The target is a PqqD family protein from Cyanophyceae.

Target sequence: MTALQTLTVADDGFGFDTSTGETYTLNSCGHLVLQQLQQGKNRTQIALLLSEQFGIAQSSTERDVSDFMQQLEMLGFIQSNLAGVKR

Starting binder sequence: SYIRYILELPGESDEDVREVLRVVEREAGPENVRLEYDENGDALIVFDLPAREDLMERVRRIMRKVKRIIFPGEPGPQMLRVRPAEVVN

Here is the predicted structure of the unmutated complex.
């Protein structure tokens, strides 16, 4: 979650990571998912939003969000800490 | 000097890769662009841009055009990465 905040995305989908200098382009759906993640929404909340906004079956949007989050995790923008908080 | 960028196109069709290559060649000059493939067979477009004040504006313009080719009617969330690789003298 914290690394996600170094990625800024403009209205045209152009993304810039201030920590790495890497650039990205996102489609409208990807930009929306990123914004929701930056606001602290969880996977289920985002999948429901996409289903309602784009008229896509929720089973499909759940898969799409999970795949996109996996991509973000591989790029280092989010952490695999869903197993719990460190003690 | 020039900054070398790598545009990653994992899983993209040969037709789309060729179209992207044409766009990047028009923007950067064909002598400054090459098509490569990684170990998985996924396309990489390597291009050099002058390290001037308008560098990011040029990258942004390239990526807007690439987006139209790669994400033409997209229902799901997608992103592409362009990473700086090295300074070229």
């Amino acid at each position: 979650m914290t690394a996600l905040q170094t990625l800024t995305v403009a209205d045209d989908g152009f993304g810039f990571d201030t920590s790495t200098g890497e650039t990205y382009t996102l489609n409208s759906c990807g930009h929306l998912v990123l914004q929701q993640l930056q606001q602290g929404k969880n996977r289920t909340q985002i999948a429901l939003l996409l289903s309602e906004q784009f008229g896509i079956a929720q089973s499909s949007t759940e898969r799409d969000v999970s795949d996109f989050m996996q991509q973000l995790e591989m790029l280092g923008f989010i952490q695999s800490n869903l197993a719990g908080v460190k003690r | 000097s020039y900054i070398r960028y790598i545009l990653e196109l994992p899983g993209e069709s040969d037709e789309d890769v060729r179209e992207v290559l044409r766009v990047v060649e028009r923007e950067a000059g064909p002598e400054n662009v090459r098509l490569e493939y990684d170990e998985n067979g996924d396309a990489l477009i390597v291009f050099d841009l002058p390290a001037r004040e308008d560098l990011m504006e040029r990258v942004r313009r390239i990526m807007r055009k690439v987006k139209r080719i790669i994400f033409p009617g997209e229902p799901g969330p997608q992103m592409l990465r362009v990473r700086p690789a090295e300074v070229v003298n």

All structures and binding changes described here are computed predictions, not experimental observations.

Problem. How does Lys67His, in the binder's second helix, compare with the starting design?

Solution. Predicted affinity falls. Lysine hydrogen-bonds to the backbone of target Asp12 and Leu26, whereas histidine bonds to target Thr25 and rests against Thr25, Leu26 and Asn27. The shorter side chain loses its link to Asp12, which may outweigh the new packing. The start remains the running best.

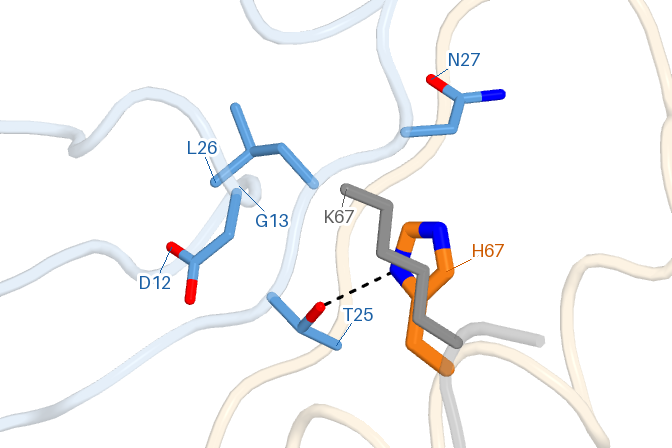
Lys67His, with the old side chain in gray, the new in orange, and target residues including Asp12, Thr25, Leu26 and Asn27 in blue. Only one of the repeated predictions is pictured each time, with dashes for its possible hydrogen bonds; some don't hold up in repeat predictions, and the text doesn't count them.

Problem. What follows from Arg18Glu in the binder's first helix, with Leu80Tyr and Val82Leu in its fourth strand?

Solution. The candidate ranks far worse and has no reliable bound pose. Originally, Arg18 makes no lasting target contact, while Leu80 and Val82 pair backbones with target Thr25 and Thr23. Disturbed strand pairing is plausible, but no single mutation can be blamed.

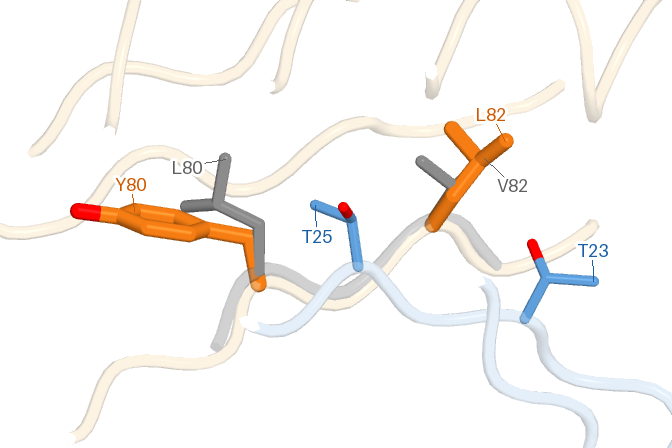
Leu80Tyr and Val82Leu beside target Thr23 and Thr25.

Problem. A candidate combines Pro77Val, in the loop before that strand, with Arg81Val and Val82Ser within it. How does it fare?

Solution. Predicted binding is much weaker, and the binder cannot be placed with confidence. Pro77 normally nestles against target Cys29, Val33, Asp64 and Phe68, and Arg81 forms a salt bridge with target Glu22. Losing the rigid ring, the charge or the strand-favoring valine could each contribute.

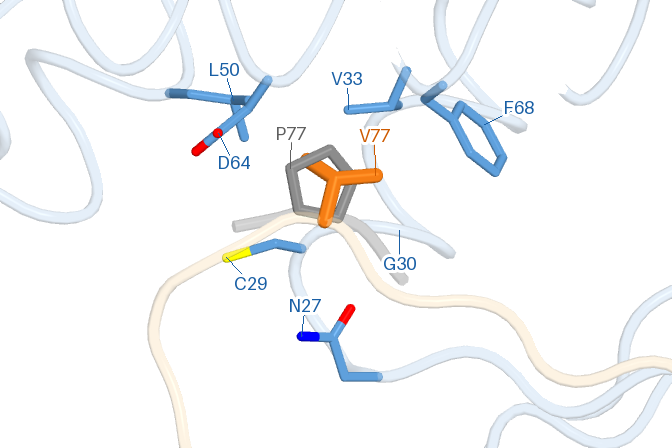
Pro77Val among target residues including Cys29, Val33, Asp64 and Phe68.

Problem. What happens with the loop mutation Glu74Ser plus Leu80Phe and Val82Leu?

Solution. This candidate scores below the running best. Position 74 only grazes target Asn27 either way, and both strand positions keep their backbone hydrogen bonds. Binder Met79 trades packing on target Gln71 for Phe77, but these modest shifts do not clearly explain the loss.

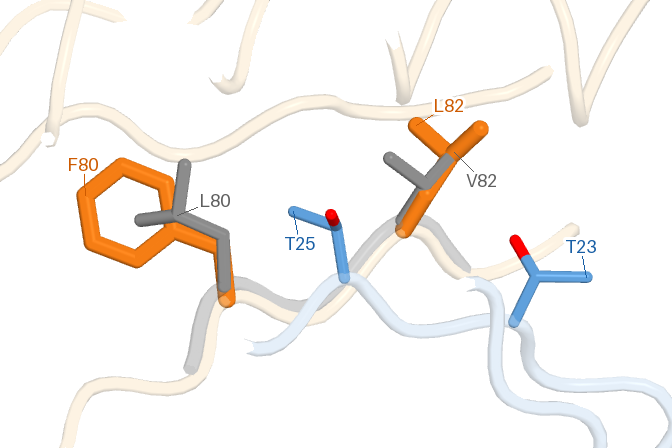
Leu80Phe and Val82Leu near target Thr23 and Thr25.

Problem. What does Arg81Tyr do on its own?

Solution. It is expected to reduce affinity sharply. Tyrosine still lies against target Tyr24 and Leu75 but, being neutral, cannot keep the salt bridge to Glu22. Binder Phe71 also loses its packing on target residues 25 to 27. The positive charge probably matters here.

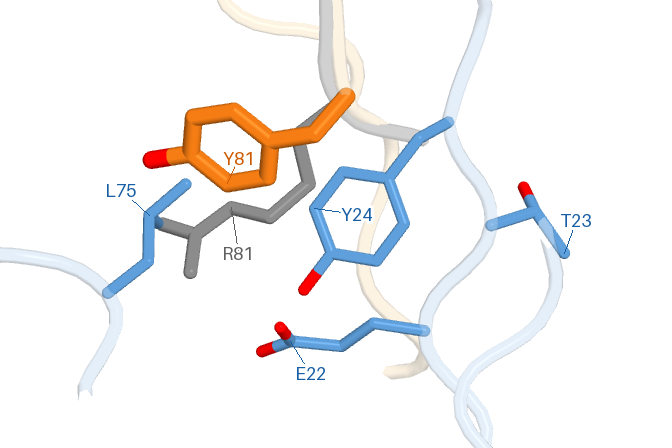
Arg81Tyr beside target Glu22, Tyr24 and Leu75.

Problem. How does Arg81Tyr perform alongside Arg60Phe, in the second helix, and Pro77Ser?

Solution. Predicted affinity falls steeply, with no dependable pose. The mutations remove the arginines that pair with target Asp12 and Glu22 and put a small polar residue in proline's largely hydrophobic niche. Arg81Tyr is already costly alone, so the others' share is unknown.

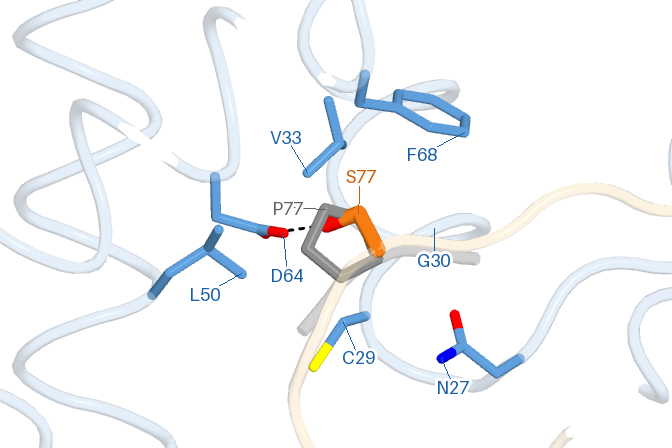
Pro77Ser near target Cys29, Val33, Asp64 and Phe68.

Problem. What if the binder takes three aromatic residues through Pro77Tyr, Leu80Tyr and Arg81Phe?

Solution. It ranks far worse, and its placement is uncertain. The rings may crowd the sites that proline and leucine occupy, while phenylalanine offers target Glu22 no charge. These effects cannot be separated.

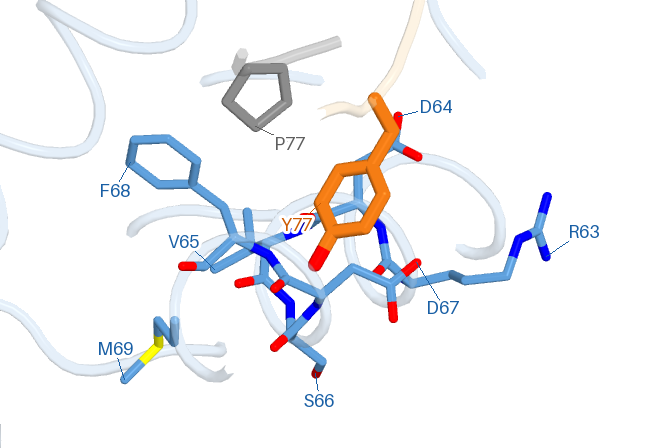
Pro77Tyr laid onto the earlier design's pose, with target residues Arg63 through Met69.

Problem. How do Lys67His, Glu74Ser and Val82Leu behave together?

Solution. Predicted affinity rises, and this becomes the running best. His67 again bonds to target Thr25, Ser74 makes no lasting contact, and Leu82 keeps the backbone pairing with target Thr23. Binder Met56 and Met63 gain packing on target Phe14 and Tyr24, respectively, perhaps because the helix sits better. Each mutation has appeared in a poorer candidate, so the credit belongs to the combination.

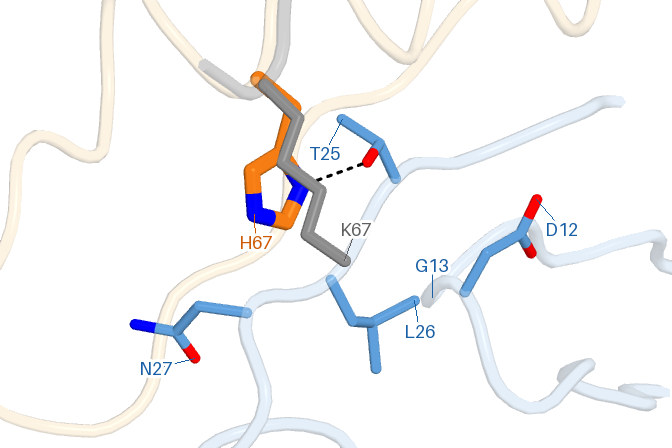
Lys67His with target Asp12, Thr25, Leu26 and Asn27.

Problem. What is the effect of Leu80Tyr alone on this new running best?

Solution. The candidate scores far below it. Backbone pairing with target Thr25 survives, but leucine's side-chain packing on that residue disappears. A branched aliphatic group seems to fit better than a long, flat ring, consistent with the poorer results of all the earlier candidates with an aromatic residue here.

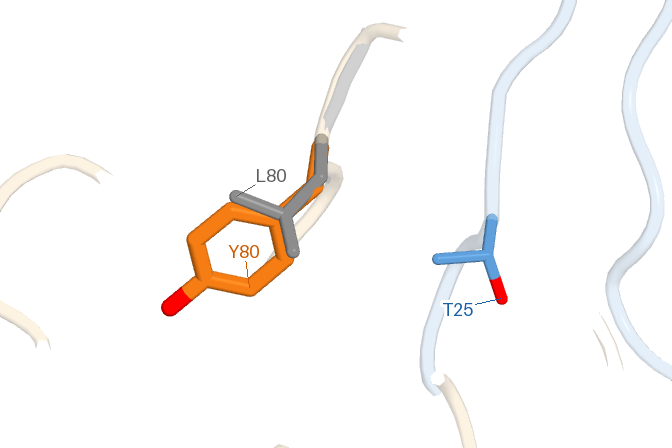
Leu80Tyr next to target Thr25.

Problem. What comes of Arg60Pro in the helix, Phe71Arg in the following loop and Arg83Leu in the strand?

Solution. Predicted binding is far weaker. Pro60 still touches target Phe14 but loses the salt bridge to Asp12, and proline tends to distort helices. Arg71 gives up phenylalanine's packing on target residues 25 to 27, and Leu83 loses contact with target Glu22. Any of these could contribute.

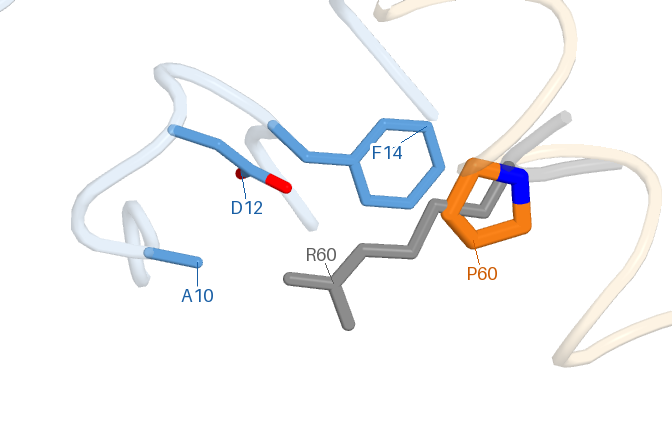
Arg60Pro near target Ala10, Asp12 and Phe14.

Problem. Gly76Ala adds a methyl group to the binder's loop. How does the candidate rank?

Solution. It ranks worse. Alanine keeps the backbone hydrogen bond to target Asn27 and adds packing on Asp64, while binder Pro75 reaches target Ile56. The contacts do not explain the decline; the loop may prefer a conformation that glycine adopts more easily.

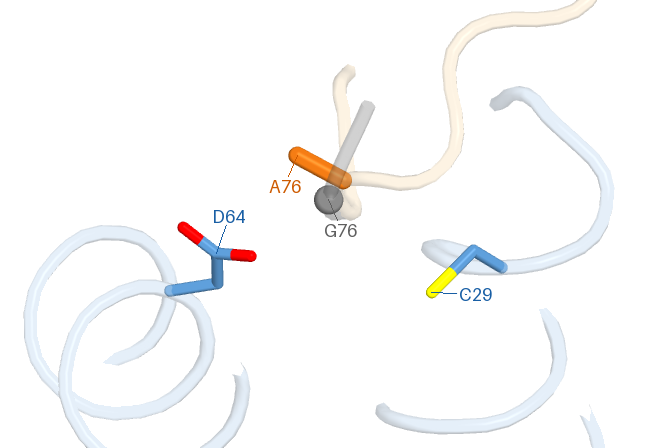
Gly76Ala beside target Cys29 and Asp64.

Problem. Gln78Gly removes a side chain just before the fourth strand. What is the result?

Solution. The mutation is expected to enhance affinity and is carried forward. In the running best, Gln78 holds target Asn27 through its backbone, and glycine preserves those bonds. Neighboring binder Met79 gains contact with target Phe77, suggesting that the added freedom lets the strand settle more snugly.

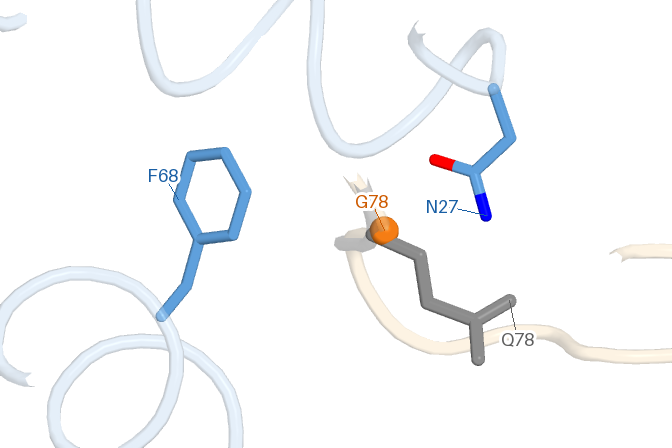
Gln78Gly with target Asn27 and Phe68.

Problem. How does Met63Leu, in the second helix, affect the ranking?

Solution. The candidate scores above the running best and replaces it. Leucine keeps methionine's packing on target Phe14, Tyr24 and Thr25 and adds Thr23, although binder Met56, Val59 and His67 each shed some packing. A compact, less flexible hydrophobic side chain probably fits this patch better.

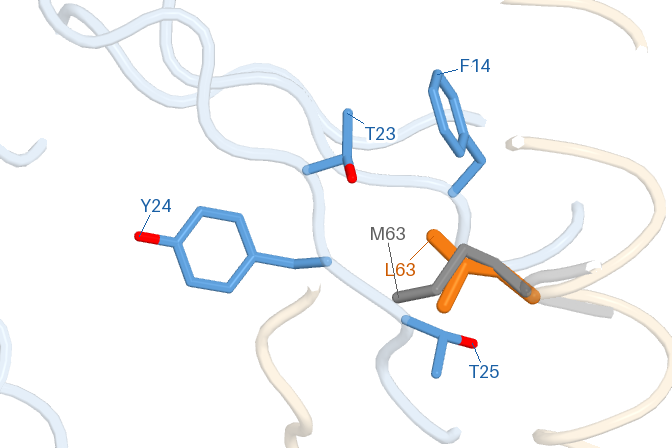
Met63Leu against target Phe14, Thr23, Tyr24 and Thr25.

Problem. What does the single mutation Arg60Asn do?

Solution. Predicted affinity falls sharply, and no trustworthy pose emerges. Arginine forms a salt bridge with target Asp12 and lies against Phe14. Short, neutral asparagine is poorly suited to either role. Together with the phenylalanine and proline candidates, this suggests a need for both reach and positive charge.

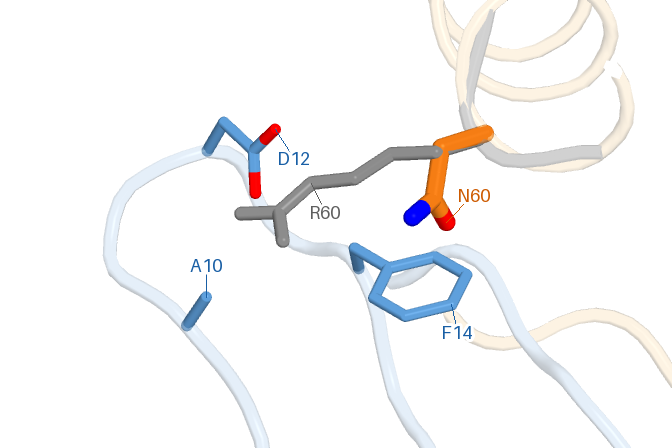
Arg60Asn laid onto the earlier design's pose, near target Ala10, Asp12 and Phe14.

Problem. How does the binder respond to Leu63Tyr?

Solution. It ranks far worse, with its position on the target unresolved. Leucine sits against target Phe14 and residues 23 to 25, where a larger ring with a polar tip may not fit.

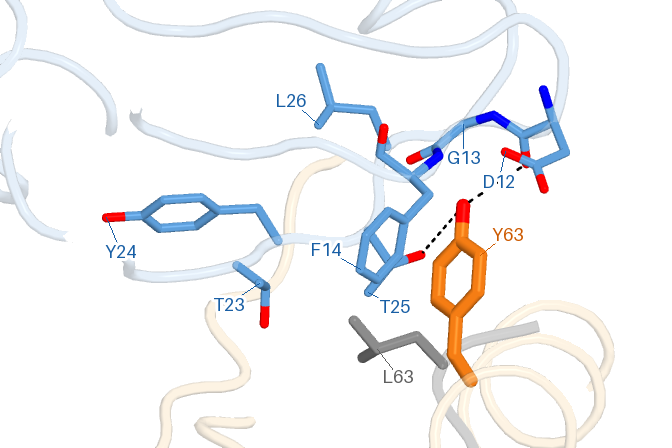
Leu63Tyr among target residues including Phe14, Thr23, Tyr24 and Thr25.

Problem. And how does it respond to Leu63Gly?

Solution. Predicted binding is much weaker. A backbone hydrogen bond to target Thr25 replaces all of leucine's packing. Binder Arg64 gains a salt bridge to target Asp12, but His67 trades its bonds to target Thr25 and Leu26 for one to Asn27. Glycine probably leaves a gap and loosens the helix, so this site appears to need a medium-sized hydrophobic residue.

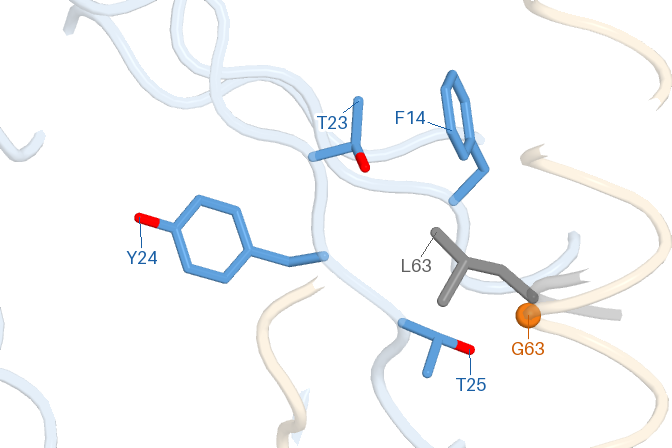
Leu63Gly with target Phe14, Thr23, Tyr24 and Thr25.

Problem. What changes with Tyr37Arg, in the binder's second strand?

Solution. Predicted affinity is essentially unchanged, and the running best stays. Neither side chain makes a lasting contact with the target, which probably explains the indifference.

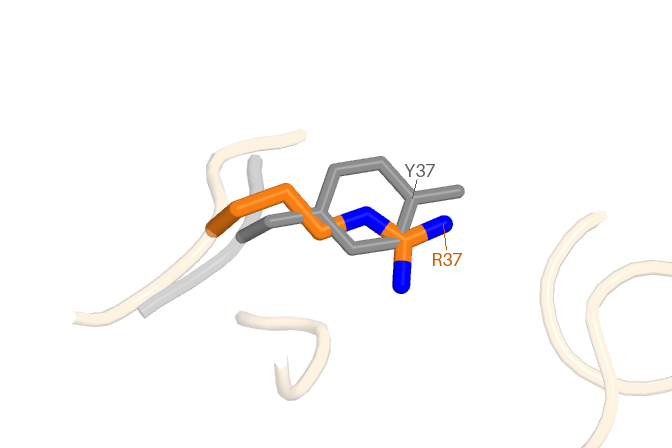
Tyr37Arg, with no target residue near enough to be drawn.

The overall best design carries Met63Leu, Lys67His, Glu74Ser, Gln78Gly and Val82Leu. It ranks far better than the start, and its interface is predicted with confidence.

Final binder sequence: SYIRYILELPGESDEDVREVLRVVEREAGPENVRLEYDENGDALIVFDLPAREDLMERVRRILRKVHRIIFPGSPGPGMLRLRPAEVVN

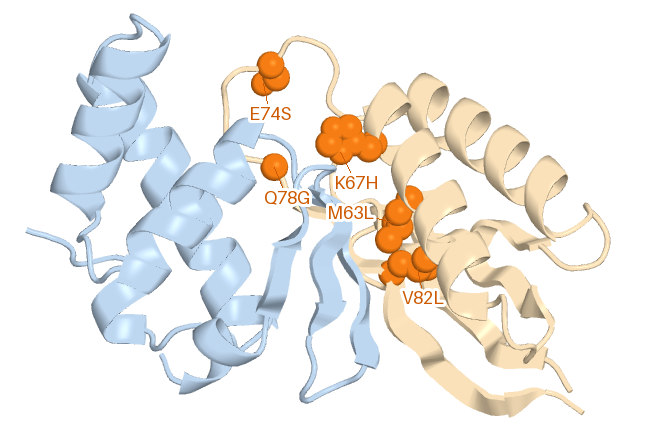
The final complex, with the target in pale blue, the binder in pale orange and side chains that differ from the start as orange spheres.

For this target, the predictions favor a binder that pairs a strand with the target's backbone and lays a helix alongside. Binder positions 78, 80 and 82 bond to target Asn27, Thr25 and Thr23. Glycine is preferred at 76 and 78, and leucine at 80. Binder Pro77, Met79 and Phe71 supply hydrophobic packing, with Met79 reaching target Tyr24, Leu26, Phe68, Leu72, Leu75 and Phe77, although none of the three is tested alone.

The predictions also favor long, positive side chains at binder positions 60 and 81, facing target Asp12 and Glu22, and a medium-sized aliphatic residue at 63, against target Phe14 and residues 23 to 25. Binder His67 is favored only in combination with Ser74 and Leu82. The changes to avoid are neutralizing either arginine, putting aromatic rings at 63 or 80, stripping the side chain from 63, and adding a methyl group at 76.